Target, the ribonuclease VapC: MIVLDACAAVDMVRETDEGAALSMLLVGGEKIVSPSIMPFEVCNAFWKYAHAGLLAKDQVARCASKAMDMVDEYCDDGDVLKEALSEAVRLGHPVYDMLYFVLARRLGATLFTLDRKLQGLCAENGVNCVFTDNEF

Starting minibinder: MKKAILRLILIIYHLNKQGQRAAVDHGSRIILLVLDAPEEDRQRVKDLFEELRRNPERAKEILIKIIRIVEAQ

The two are predicted to dock like this:
């Protein structure tokens, strides 16, 4: 089972080198889940690319839909939100990132994120995560 | 495609370090499916991934050899 972060999904759609590597790992049918905030983050990310002139305005909806369609199930944020807030305070990390962290920990899933600080936090706390460090 | 394969090899190194054997085996199969290389080189990469499976503690040494083959393509 995979928890898919918005930045990872955006880079998969953008076909960056990191995004393409993560897309290769998704081949093979593992279930992909995300917090219900993920579509909002995806939409905002593609809006920013268009606003900066890095994506044609008429492509924003298509790119956002492609990223959101990678997720098989969006998880309810009920008890996850309370735990995510508690962990955000405890670990000194933003709440939205902690939604992904807590969901991955609860499900025993692997977190797919390109945020290296969040990757490091996963390593320190025994949460399964991809690592995109350029060094061995 | 080459750069993406090299990024995937680095991800495999870290999955191996976490003890995620199924994910390592999956990533290895994907690389062998997508690698555009002569049959001799593809077979050598296949043999190196089998060596990794038997010797996960030697991952850095083994994966560096695979990287060199991929970079030469």
């Amino acid at each position: 089972m995979i928890v898919l972060d918005a930045c990872a999904a955006v880079d998969m759609v953008r076909e960056t080198d990191e995004g393409a590597a993560l897309s290769m790992l998704l081949v093979g049918g593992e279930k992909i889940v995300s917090p219900s905030i993920m579509p909002f983050e995806v939409c905002n990310a593609f809006w920013k690319y268009a606003h900066a002139g890095l994506l044609a305005k008429d492509q924003v909806a298509r790119c956002a839909s492609k990223a959101m369609d990678m997720v098989d199930e969006y998880c309810d944020d009920g008890d996850v939100l309370k735990e995510a807030l508690s962990e955000a305070v405890r670990l000194g990390h933003p709440v939205y990132d902690m939604l992904y962290f807590v969901l991955a920990r609860r499900l025993g899933a692997t977190l797919f994120t390109l945020d290296r600080k969040l990757q490091g936090l996963c390593a320190e706390n025994g949460v399964n995560c991809v690592f995109t460090d350029n060094e061995f | 495609m080459k750069k993406a394969i090299l990024r995937l090899i680095l991800i495999i190194y870290h999955l191996n370090k976490q003890g995620q054997r199924a994910a390592v085996d999956h990533g290895s199969r994907i690389i062998l499916l997508v690698l555009d290389a002569p049959e001799e080189d593809r077979q050598r990469v296949k043999d190196l991934f089998e060596e990794l499976r038997r010797n996960p503690e030697r991952a850095k040494e083994i994966l560096i050899k695979i990287i060199r083959i991929v970079e030469a393509q």

Nothing here was measured: all structures and effects on binding are computed predictions.

Problem: Is the binder's I11W variant predicted to outperform the starting design at binding?

Solution: No, it is predicted to underperform. I11, on the binder's first helix, rests against target V130 and T132. With tryptophan there, the binder has no reliable placement, which suggests that the large ring does not fit. I11 stays.

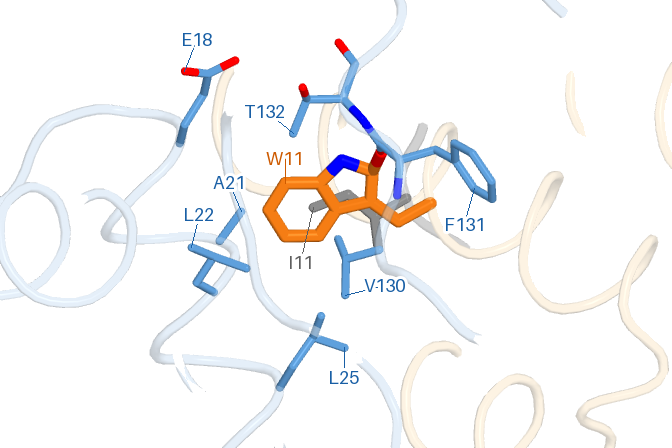
I11W near target V130, F131 and T132, with the old side chain gray, the new one orange and target residues blue. Here and below, any dashes link polar atoms that lie close in one sampled model; only those that persist from model to model count as bonds in the text.

Problem: Do K60L and L63Y together leave predicted binding better or worse than that of the starting design?

Solution: Worse. On the binder's fourth helix, K60 lies against target F136 and L63 only grazes it. The variant's position on the target is uncertain, and this trial cannot divide the blame between the substitutions. Neither is kept.

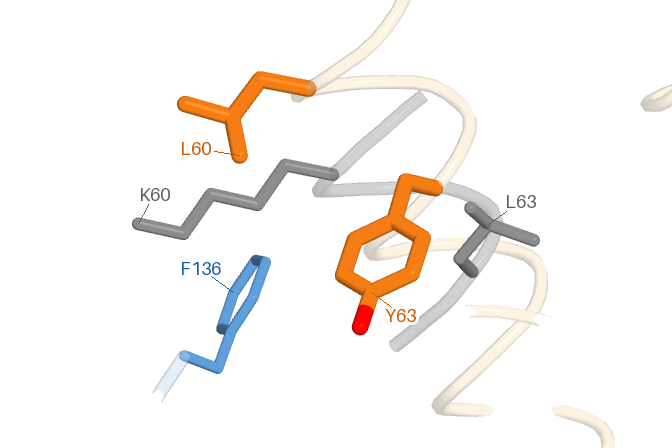
K60L and L63Y beside target F136.

Problem: How does L8M change predicted affinity for the target?

Solution: It probably lowers it. Binder L8 meets the hydrophobic M24 and L25 of a target helix. Methionine is also hydrophobic, yet yields no dependable complex, so leucine's branched shape may matter too.

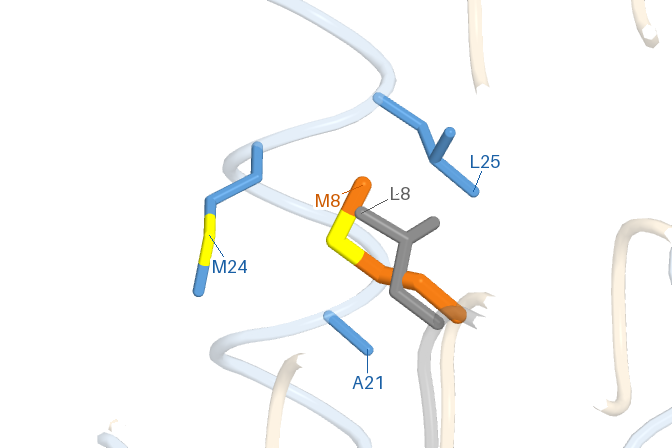
L8M with target A21, M24 and L25.

Problem: Can the L8W variant be expected to out-bind the starting design?

Solution: No, it falls short in the prediction. Leucine's fit against target M24 and L25 gives way to an uncertain arrangement, perhaps because tryptophan is too bulky to lie between the helices. The starting design remains the best design so far.

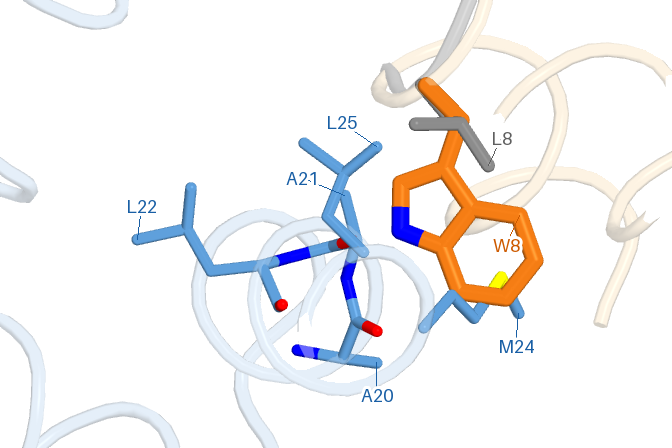
L8W, overlaid on the earlier design's pose, near target A21, M24 and L25.

Problem: Does the R7I variant outperform the best design so far in modelled binding?

Solution: Yes, by a wide margin. Binder R7 touches target D17 and hydrogen-bonds to target N134, but its positive charge sits near that of target R116. Isoleucine instead nestles against target D17, E18 and A21. Relief from repulsion and a snug nonpolar fit plausibly outweigh the lost hydrogen bond. R7I is carried forward.

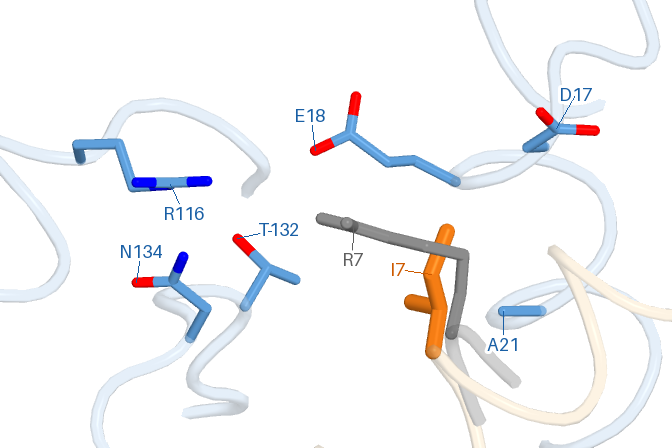
R7I among target D17, E18, A21, R116 and N134.

Problem: Does L63K leave predicted binding better or worse than that of the best design so far?

Solution: Much worse. Binder L63 has no consistent target contact in this design, so lost contacts do not explain why the variant cannot be placed reliably. A charge here might disturb the binder's own packing.

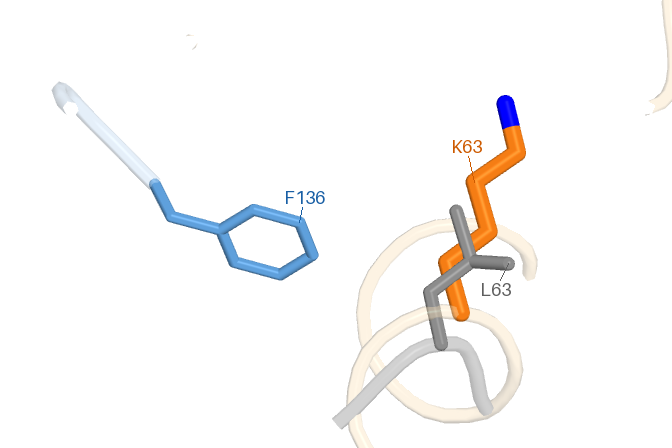
L63K, overlaid on the earlier design's pose, near target F136.

Problem: How does I30A change computed affinity?

Solution: It probably raises it. I30, on the binder's second helix, contacts target M24 and V27, while alanine reaches only M24. Binder H26 loses its hydrogen bond to the target V27 backbone, but binder V34 now meets target M24. A smaller side chain may let this helix settle more comfortably. I30A is carried forward.

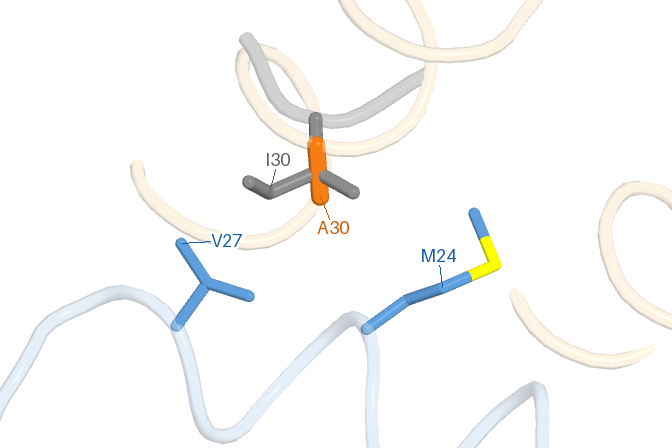
I30A beside target M24 and V27.

Problem: Can a variant with L10E and A30G out-bind the best design so far in the prediction?

Solution: Yes, it can. Binder L10 leans on target F136, whereas glutamate lies along target T132, D133 and N134 and hydrogen-bonds to the backbone of D133 and N134. Those bonds may offset the nearby negative charge of D133. Glycine, unlike alanine, only brushes target M24, while binder I5, H26 and L33 gain contact with target M24, E30 and V27, respectively. Neither substitution can be credited alone, and both are carried forward.

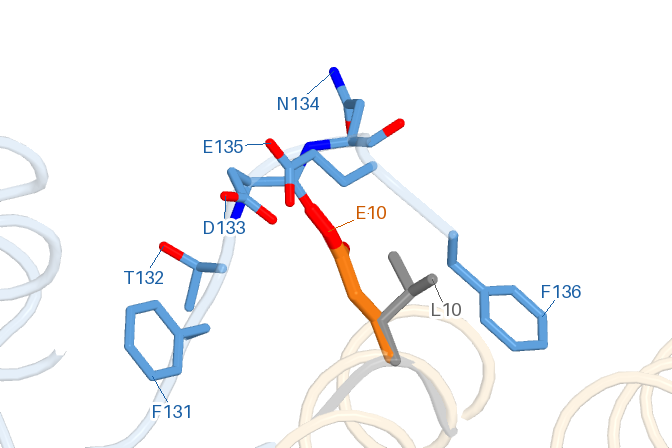
L10E along target T132, D133, N134 and F136.

Problem: Is the G30W variant predicted to outperform the best design so far?

Solution: No, it underperforms badly. Binder G30 skims target M24 and V27, and tryptophan there leaves no trustworthy bound arrangement. Together with the gain from I30A, this suggests that space here is tight.

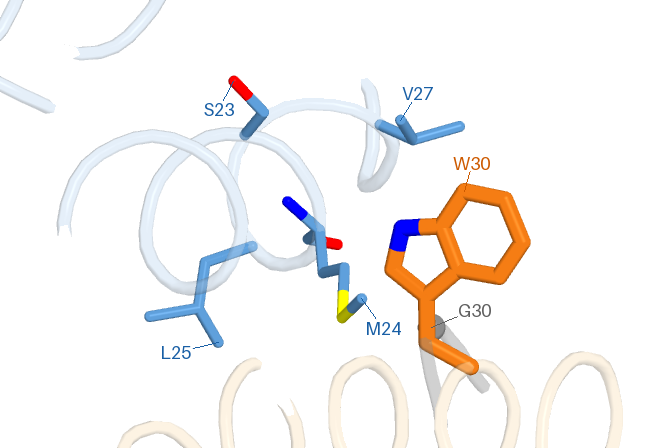
G30W near target S23, M24, L25 and V27.

Problem: Is modelled binding better or worse with L63F?

Solution: Far worse. In the best design so far, binder L63 has come to rest on target F136, which phenylalanine hardly reaches. Binder Q20 also loses contact with target N128, and binder L33 with target V27. The rigid ring may shift the binder enough to loosen other parts of the interface.

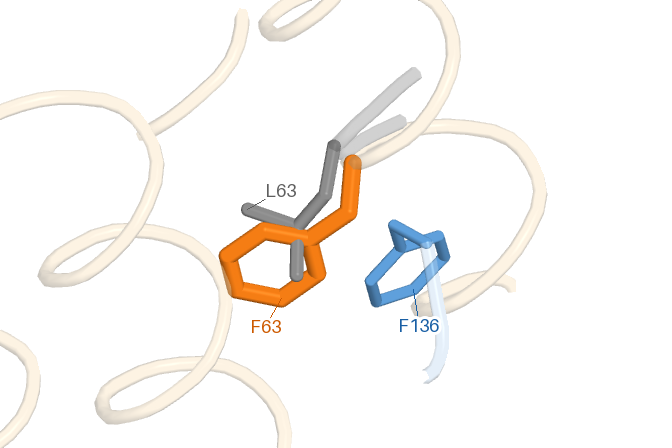
L63F beside target F136.

Problem: How does L8H change expected affinity?

Solution: It probably lowers it sharply. Binder L8 now sits against target A21, M24 and L25, while the histidine variant finds no clear placement. A polar ring seems a poor partner for this nonpolar patch.

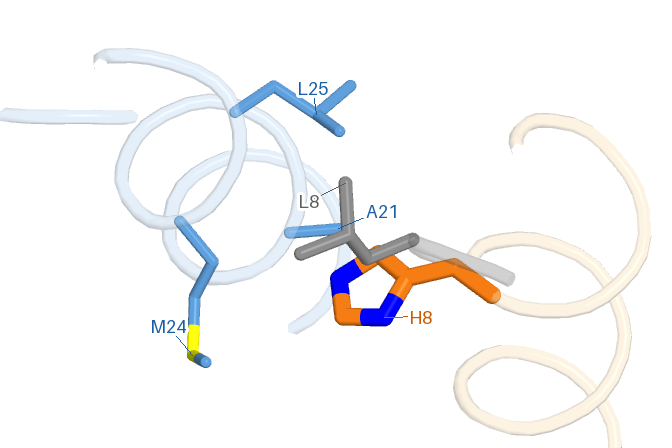
L8H with target A21, M24 and L25.

Problem: Can K60L alone be expected to out-bind the best design so far?

Solution: No, it is predicted to fall far short. Both lysine and leucine contact target F136, and binder E10 even gains a contact with that ring. The contacts do not account for the loss. K60 stays.

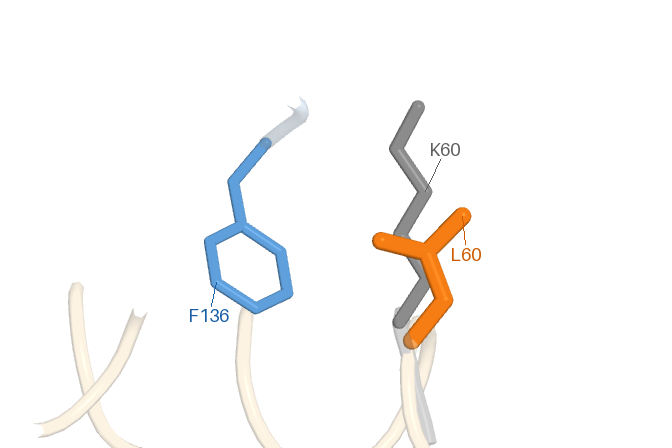
K60L beside target F136.

Problem: Does the L8S variant outperform the best design so far in computed binding?

Solution: No, it does far worse, with no well-defined complex. Serine is probably too small and polar to cover target A21, M24 and L25 as leucine does, so excess bulk is unlikely to be the only hazard here.

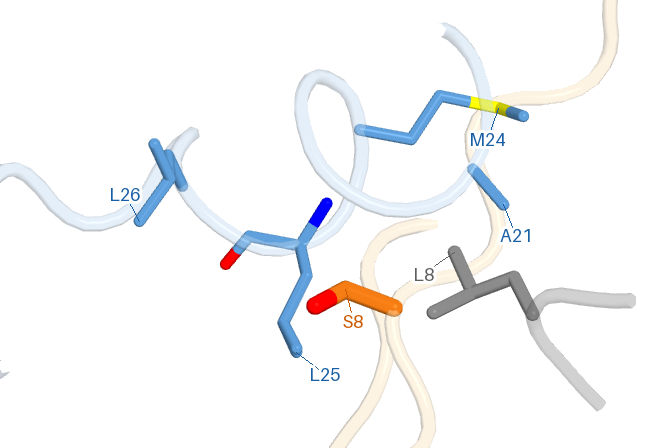
L8S, overlaid on the earlier design's pose, near target A21, M24 and L25.

Problem: Do L8K and G27D together leave predicted binding better or worse?

Solution: Much worse. Binder L8 covers target A21, M24 and L25, and binder G27 lightly touches that same L25. With both replaced, the binder's placement is unresolved. Burying charges against a hydrophobic surface is likely costly, though the two effects cannot be separated.

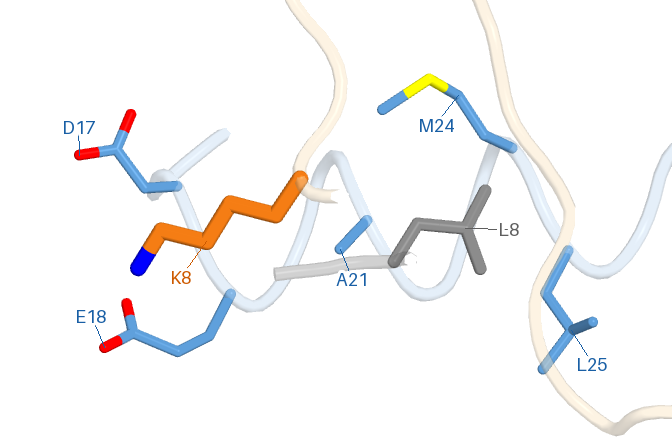
L8K, overlaid on the earlier design's pose, near target A21, M24 and L25.

Problem: How does I7Q change predicted affinity?

Solution: It probably lowers it greatly. Binder I7 fits against target D17, E18 and A21, whereas glutamine gives no convincing complex. Since both arginine and neutral glutamine trail isoleucine, the site appears to reward nonpolar packing, beyond the mere removal of a positive charge.

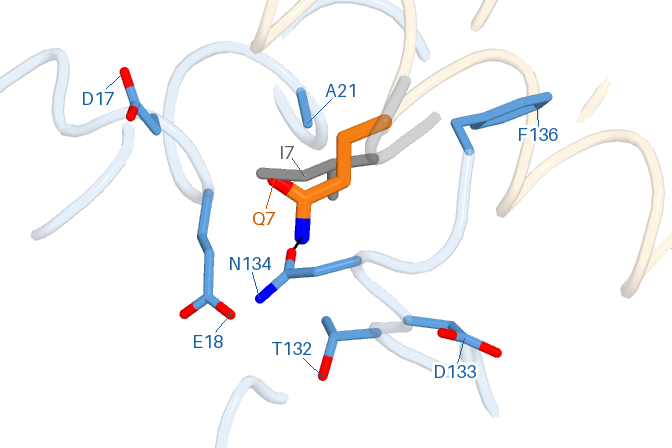
I7Q among target D17, E18, A21 and N134.

Problem: Can a variant with Y13W and G30W out-bind the best design so far, as modelled?

Solution: No, it falls far short. Binder Y13 rests on target F136 and binder G30 grazes target M24 and V27, but the variant cannot be positioned with confidence. G30W is very damaging alone and could explain the result, leaving the effect of Y13W unknown.

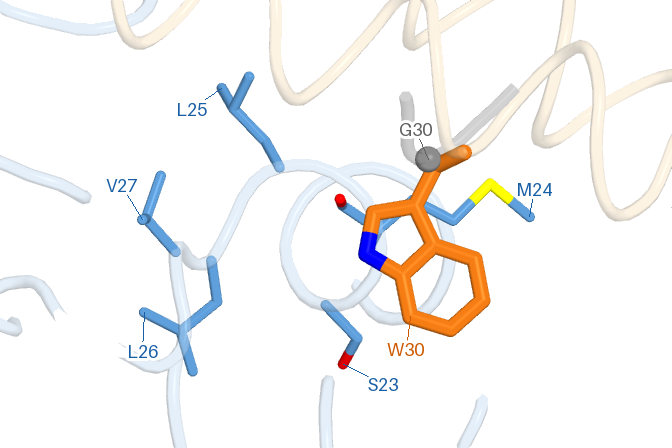
G30W near target M24, L25 and V27.

Problem: Is a variant with K3E and E10L predicted to outperform the best design so far?

Solution: No, it underperforms heavily. Binder K3 forms a salt bridge with target D17, while glutamate shares that residue's charge and scarcely contacts it. Leucine at binder position 10 returns to target F136, giving up the backbone hydrogen bonds to target D133 and N134. Binder L15 also parts from target L25, and binder Q18 loses its hydrogen bond to the target C129 backbone. Either substitution, or both, could be responsible.

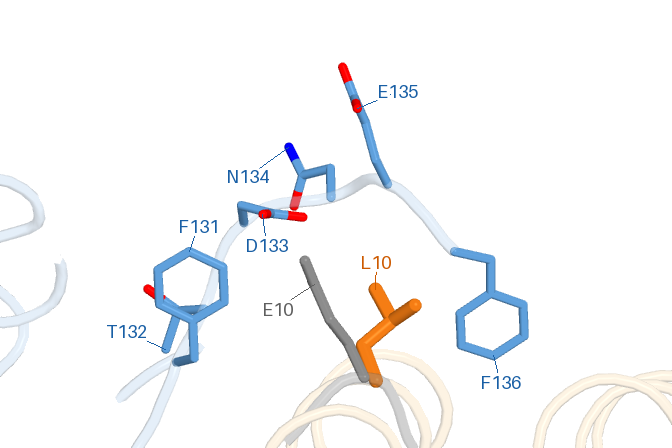
E10L along target T132, D133, N134 and F136.

Problem: Does I64W leave computed binding better or worse than that of the best design so far?

Solution: Worse. At this position on the binder's fourth helix, isoleucine and tryptophan both lie against target F136. The larger ring finds no new partner, and the contacts give no clear reason for the decline. I64 stays.

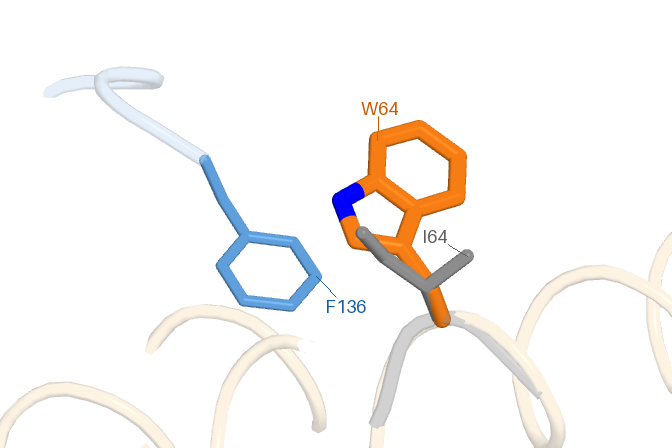
I64W beside target F136.

The best design overall carries R7I, L10E and I30G and is predicted to bind far better than the start, with a confidently modelled interface. Its sequence is: MKKAILILIEIIYHLNKQGQRAAVDHGSRGILLVLDAPEEDRQRVKDLFEELRRNPERAKEILIKIIRIVEAQ

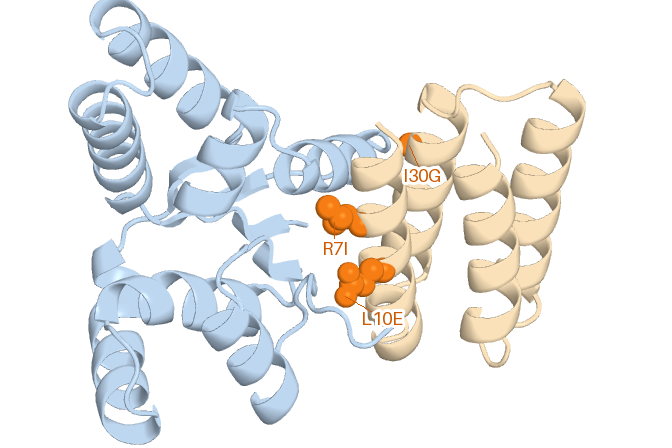
The whole final complex, with the target pale blue, the binder pale orange and the side chains that differ from the start as orange spheres.

Against the target's helical surface, the predictions favor branched, medium-sized hydrophobic side chains: binder I7 on target D17, E18 and A21, and binder L8 on target A21, M24 and L25. Nearby, they favor a very small residue at binder position 30, facing target M24 and V27, and the preferred design keeps the positive K3 opposite target D17.

Along the target's C-terminal loop, the favored design combines packing with hydrogen bonds. Binder I11 covers target V130 and T132, while binder E10 and Q18 bond to the loop's backbone, although E10 is only ever changed alongside another substitution. Binder Y13, K60, L63, I64 and I67 gather around target F136.

The predictions argue against tryptophan at binder positions 11, 30 and 64, arginine or glutamine at 7, and every tested replacement for L8. They also favor leaving binder K60 and L63 as they are, even where a more hydrophobic or aromatic side chain looks like a natural partner for target F136.